Scientist: How does a protein grip a surface crowded with carboxylates, which are well hydrated and leave only a few hydrocarbon side chains to pack against? That is the problem at this site on GreA, a transcription elongation factor from Pseudomonadota.

The target sequence is: MIDVTKMPNNGRVIFGATVTVLNLDSDEEQTYRIVGDDEADFKQNLISVNSPIARGLIGKEEDDVVVIKTPGGEVEFEVIKVEYL

The starting design, a 92-residue minibinder, is: SPLPEFEVRVFREAFRVGIEYAKENGIDDEELRLVVFKVAMRVARKQGVRLNNKLYKAVKRVQEKFPPDASAEEKRAAIEAAFEKELEAQQQ

In silico complex, binder last:
Amino acid sequence: MIDVTKMPNNGRVIFGATVTVLNLDSDEEQTYRIVGDDEADFKQNLISVNSPIARGLIGKEEDDVVVIKTPGGEVEFEVIKVEYL
Amino acid sequence: SPLPEFEVRVFREAFRVGIEYAKENGIDDEELRLVVFKVAMRVARKQGVRLNNKLYKAVKRVQEKFPPDASAEEKRAAIEAAFEKELEAQQQ
């Protein structure tokens, strides 16, 4: 069993990570925590690992600029900070 | 309000480094702006400043209009010109 709180934080987005992004179109920051489907709660920025945003963020690292296609359109983020909390 | 001269110098240099990285790594496709800005953002952050979204948007708009037959050199030159034009506008 891997305990993410014991892993070195190398800035890579993995399951369980807390990720701060900058929306490059709106200039607004947002913080998400990537969780399992049963734990998801959009009102609390707990996004399912299977969601379009989480799928686009998994494997990325701090300073990456990513384009994510969602049902509502494309969003473009800069990954500002990755935390294993 | 106008950008401070220090930030203008940092942003110009950071973008130049990003462009050279893309050139050295043969990146001239739809990832061009993403790679250039990843590098530039990292360079600027080391100097304590962050590139703003207007600079990104200026480059994005030009990249979206690349002719289908544009060369890698033409693509890099076009986004360099777009970045510089926006940077000069923010300096005013």

Colleague: All structures and binding effects here are computed, with no experimental measurement behind them. The binder sets helices 2 and 3, and the loop between them, against the target's strands and loops. Each mutant is built on and compared with the incumbent, the best design so far.

Scientist: Does L34V/R50M weaken or strengthen binding?

Colleague: Weakens, by prediction. The binder's Leu34, in helix 2, rests on the target's Val65 and Val67, while its loop residue Arg50 forms a salt bridge with Glu78. Valine is shorter and methionine uncharged, so either could matter, but the mutant has no reliable pose to inspect.

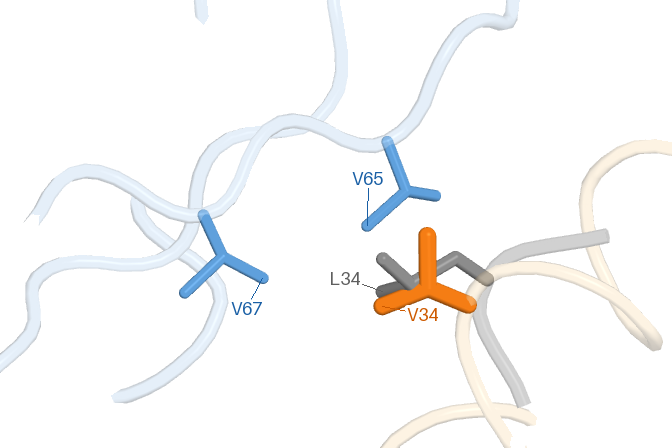
L34V beside the target's Val65 and Val67, with the old side chain gray, the new one orange and target residues blue. Here and below, any dashes link polar atoms that lie close in one sampled model; the discussion ignores those that don't recur across predictions.

Scientist: Does F37M/N53Q help or hurt?

Colleague: It is predicted to hurt. Phe37 in helix 2 only grazes the target's Val65, and Asn53 in helix 3 lies against its Asp27. Glutamine might be too long there, but the placement becomes uncertain and I can't separate the swaps.

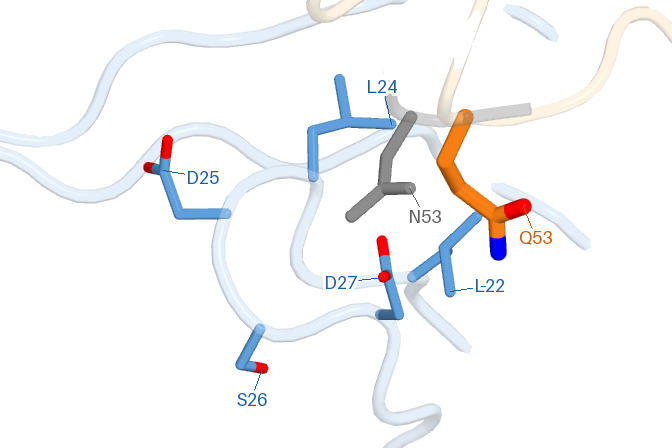
N53Q near the target's Leu22, Leu24 and Asp27.

Scientist: In which direction does M41T push binding?

Colleague: Nowhere; the prediction stays put. Met41 in helix 2 packs against the target's Val65 and Glu78, whereas the smaller threonine touches Asp63. That seems an even trade, and the starting design remains the incumbent.

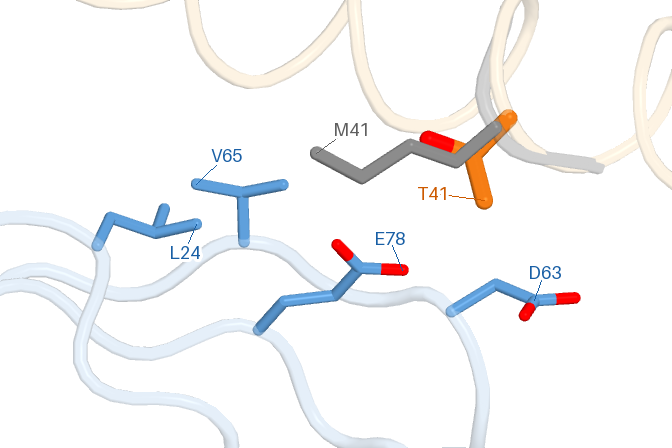
M41T among the target's Asp63, Val65 and Glu78.

Scientist: Is R50L/Y56F a stronger binder than the incumbent?

Colleague: No, weaker, as modelled. Tyr56 in helix 3 lies on the target's Leu24, Val65 and Glu76, and hydrogen-bonds to that glutamate. Phenylalanine lacks the hydroxyl, and leucine cannot replace Arg50's salt bridge. Either loss could explain why no convincing complex emerges.

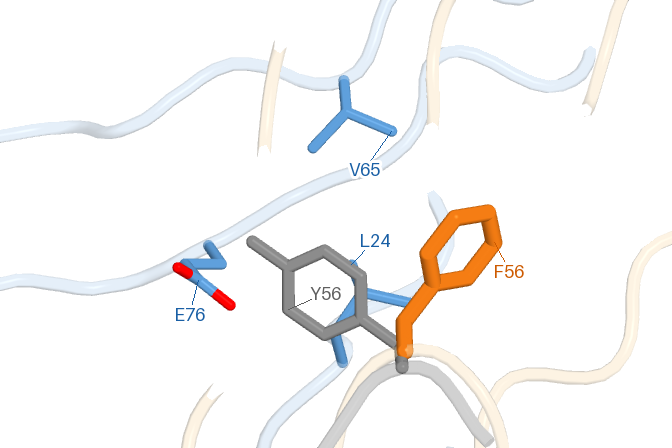
Y56F with the target's Leu24, Val65 and Glu76.

Scientist: What is your best estimate for R45W/Y56N?

Colleague: It weakens binding, by this estimate. Arg45 in helix 2 pairs with the target's Asp63, and tryptophan offers bulk without charge. Asparagine is polar but probably too small to cover what Tyr56 covers. The new contacts can't be trusted.

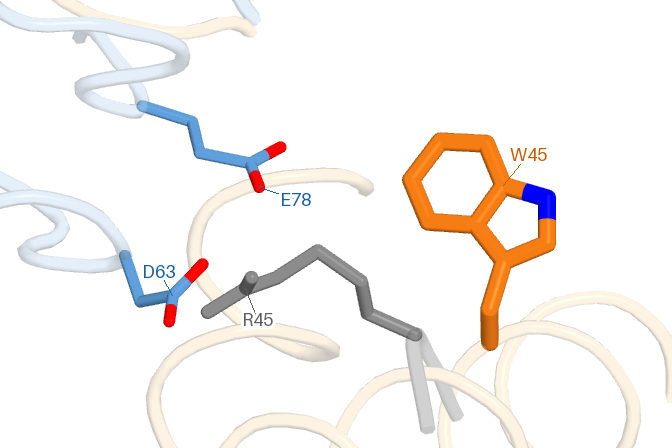
R45W, laid onto the earlier design's pose, near the target's Asp63 and Glu78.

Scientist: True or false: Y56M/K57R strengthens binding.

Colleague: False; predicted binding gets weaker. Lys57 in helix 3 leans on the target's Asp25 and hydrogen-bonds to its backbone. Arginine keeps the charge, while methionine discards Tyr56's ring and hydroxyl. I suspect the tyrosine's loss, though the paired swaps and doubtful pose leave that open.

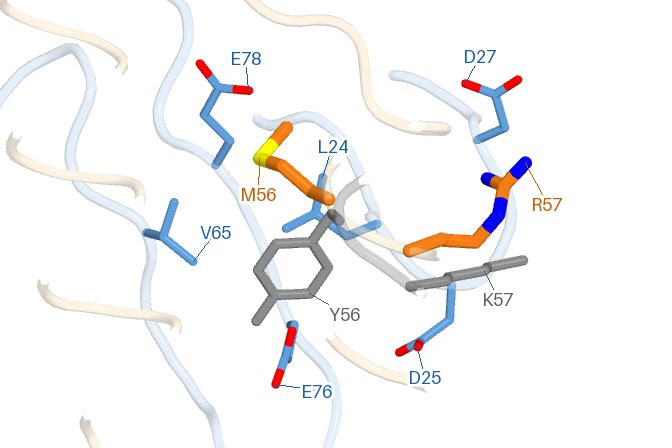
Y56M/K57R near the target's Leu24, Asp25, Val65 and Glu76.

Scientist: Does N53T weaken or strengthen binding?

Colleague: Strengthens, in the prediction. Asn53 merely packs against the target's Asp27. Threonine keeps that contact, adds a hydrogen bond to it, and also meets Leu22 and Leu24. A hydroxyl beside a methyl group plausibly suits this border between acid and hydrocarbon. This mutant becomes the incumbent.

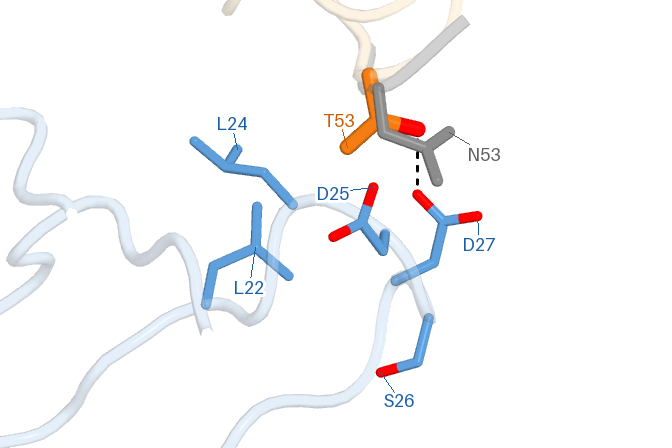
N53T next to the target's Leu22, Leu24 and Asp27.

Scientist: Does L34Q/K60R help or hurt?

Colleague: Neither, computationally. Glutamine rests on the target's Val65 and Val67 as leucine does. In helix 3, arginine preserves Lys60's salt bridges to Asp25 and Glu76, though not its packing against Glu76. The chemistry is largely conserved, and neither swap is kept.

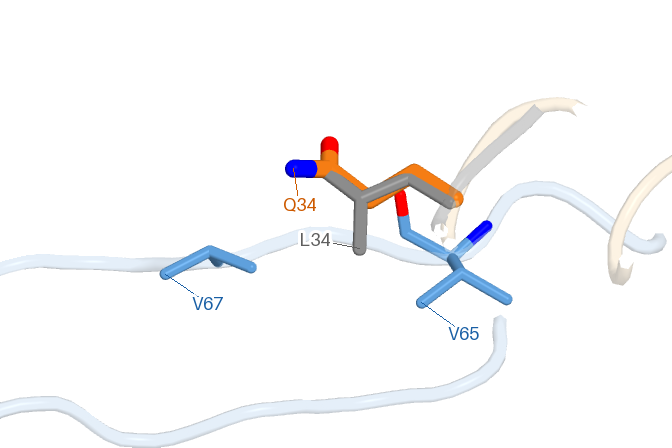
L34Q over the target's Val65 and Val67.

Scientist: Which way does L34Q/R45K push binding?

Colleague: Upward, by prediction. Gln34 again covers the target's two valines, and Lys45 retains the salt bridge to Asp63. What is new lies elsewhere: the binder's Arg50 gains a salt bridge to Glu29, and its Leu51 touches Glu78. A small repositioning may be responsible, but I can't credit either swap alone. Both join Thr53 in the incumbent.

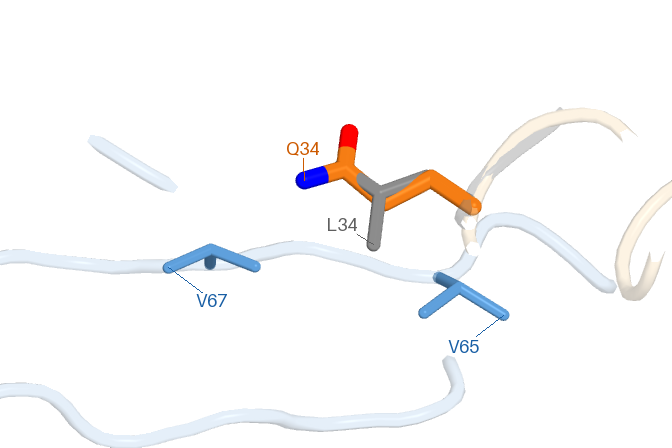
L34Q facing the target's Val65 and Val67.

Scientist: Is R33Y/Y56T a stronger binder than that incumbent?

Colleague: No, it is predicted to be far weaker. The binder's Arg33, in helix 2, makes a salt bridge with the target's Glu76, which also accepts Tyr56's hydrogen bond. These swaps remove the charge and shrink the ring to a stub, probably undermining that glutamate's partners together. No dependable binding arrangement remains.

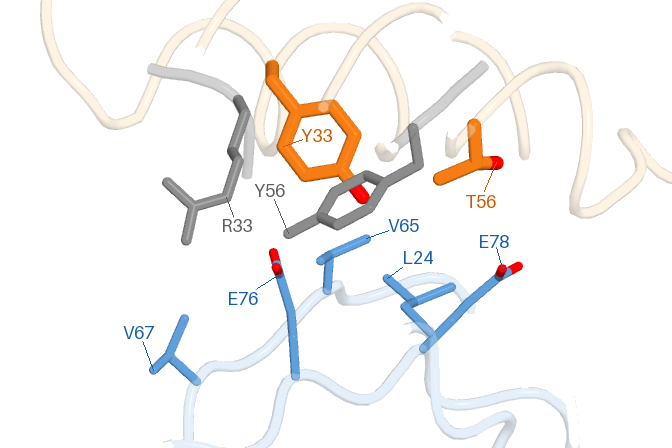
R33Y/Y56T around the target's Leu24, Val65, Val67 and Glu76.

Scientist: Would you estimate that R33Q/R42S strengthens, weakens or preserves binding?

Colleague: Weakens it greatly, by this estimate. Arg42 in helix 2 pairs with the target's Glu61 and Asp63, and Arg33 with Glu76. Glutamine and serine are polar but neutral, so the lost charge attraction is a likely cause. The pose is too uncertain to say which matters more.

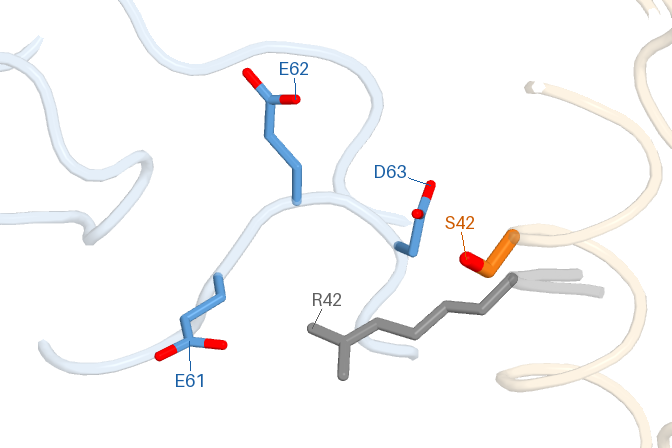
R42S by the target's Glu61, Glu62 and Asp63.

Scientist: True or false: M41T/K60R strengthens binding.

Colleague: True, predicted binding improves greatly. In this incumbent Met41 only brushes the target's Glu78, and threonine instead packs against Asp63. Arg60 keeps lysine's salt bridges to Asp25 and Glu76 and its packing on Glu76, while the binder's Leu51 loses touch with Glu78. These contacts don't explain so large a gain. Each swap appeared earlier in a mutant that made no difference, so the pairing or the background may matter. Both are carried forward.

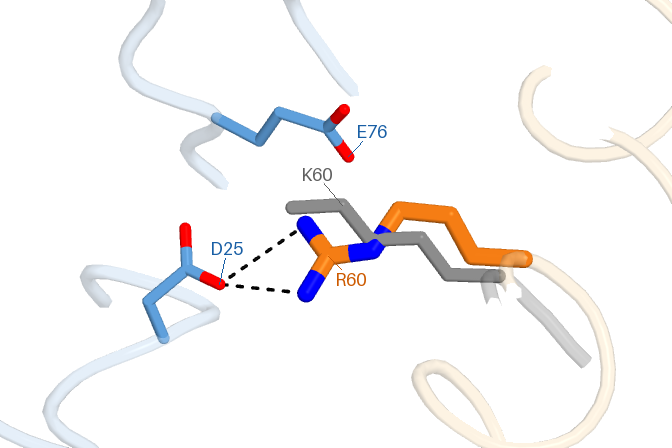
K60R with the target's Asp25 and Glu76.

Scientist: Does Q34E/Y56W weaken or strengthen binding?

Colleague: Weakens, and sharply, as modelled. Glutamate puts a negative charge where Gln34 meets the target's Val65 and Val67, on an already acidic face. Tryptophan is bulkier than Tyr56 and lacks the hydroxyl that serves Glu76. Either could be costly, and the binder finds no credible placement.

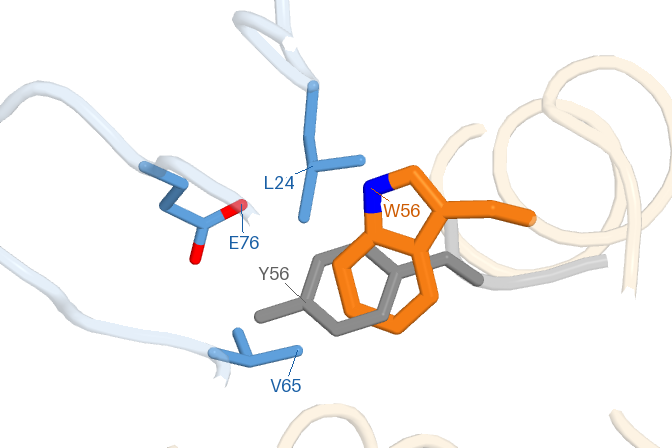
Y56W near the target's Leu24, Val65 and Glu76.

Scientist: Does R33K help or hurt?

Colleague: Neither, in the prediction. Lysine keeps the salt bridge to the target's Glu76, suggesting that charge matters more here than arginine's shape. The binder's Arg60 stops packing against Glu76, but its Glu64 also no longer sits close to that like charge. The incumbent keeps Arg33.

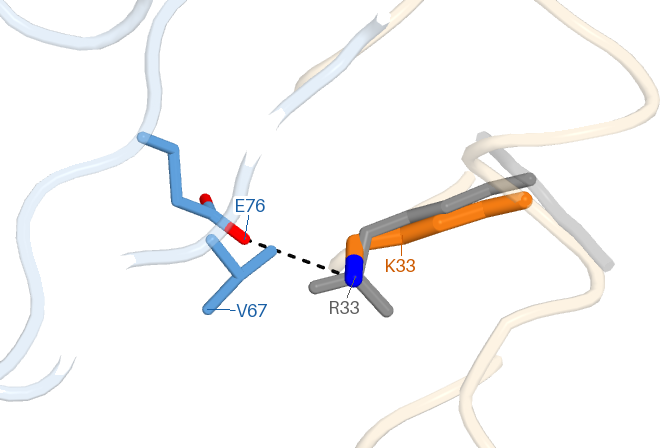
R33K beside the target's Val67 and Glu76.

Scientist: In which direction does T53Y/R60H push binding?

Colleague: Steeply downward, by prediction. Tyrosine may be too large for Thr53's place among the target's Leu22, Leu24 and Asp27. Histidine, short and mostly neutral, is a poor substitute for Arg60's salt bridges to Asp25 and Glu76. With the pose unresolved, both explanations are inferences.

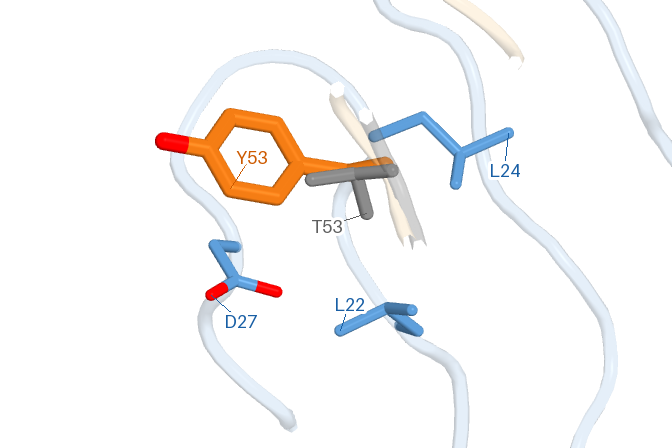
T53Y near the target's Leu22, Leu24 and Asp27.

Scientist: Is T41H/K57H a stronger binder than the incumbent?

Colleague: No, far weaker, as computed. His41 keeps threonine's contact with the target's Asp63 and adds packing and a hydrogen bond with Glu78. His57 bonds to the backbone of Leu24, giving up lysine's hold on Asp25. The binder's Lys38 also stops packing against Asp63, while its Glu64 no longer crowds Glu76. Losing Lys57's charge and reach may outweigh the additions, though neither swap is isolated.

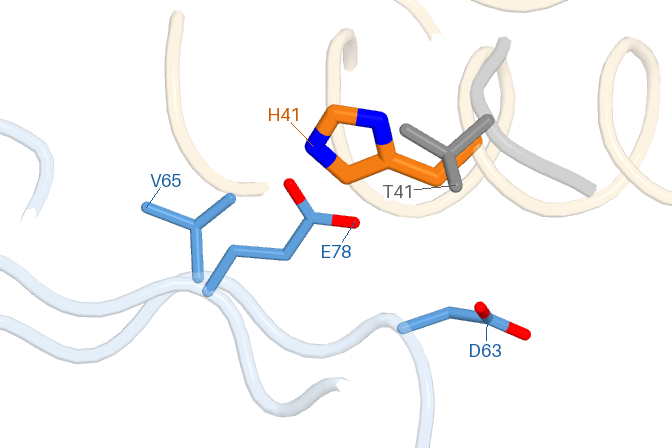
T41H among the target's Asp63, Val65 and Glu78.

Scientist: Which design is best overall?

Colleague: The one carrying L34Q/M41T/R45K/N53T/K60R. It is predicted to bind far better than the start, with a confidently modelled interface.

Its sequence is: SPLPEFEVRVFREAFRVGIEYAKENGIDDEELRQVVFKVATRVAKKQGVRLNTKLYKAVRRVQEKFPPDASAEEKRAAIEAAFEKELEAQQQ

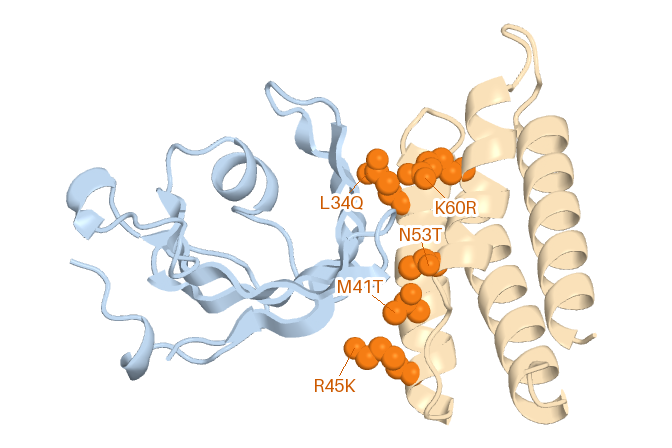
The final complex, with the target pale blue, the binder pale orange and side chains that differ from the start as orange spheres.

Scientist: So what does this target want from a binder?

Colleague: The predictions favor long, positive side chains spread across its acids. The binder's Lys38, Arg42 and Lys45 address the target's Glu61, Asp63 and Asp64 between them, and Arg50 reaches Glu29. Arg33 and Arg60 share Glu76, while Lys57 and Arg60 engage Asp25. Lysine serves as well as arginine at binder position 33.

Among the uncharged binder residues, they favor Tyr56, with its ring on the target's Leu24 and Val65 and its hydroxyl at Glu76, and a compact threonine at 53, the only swap predicted to help alone. Position 34 accepts leucine or glutamine over the valines, and threonine at 41 is favored in company with Arg60.

They argue against neutralizing those positive residues, replacing Tyr56, enlarging position 53 or putting an acid at 34. Each warning comes from paired swaps, so it applies more firmly to the combinations than to any single residue.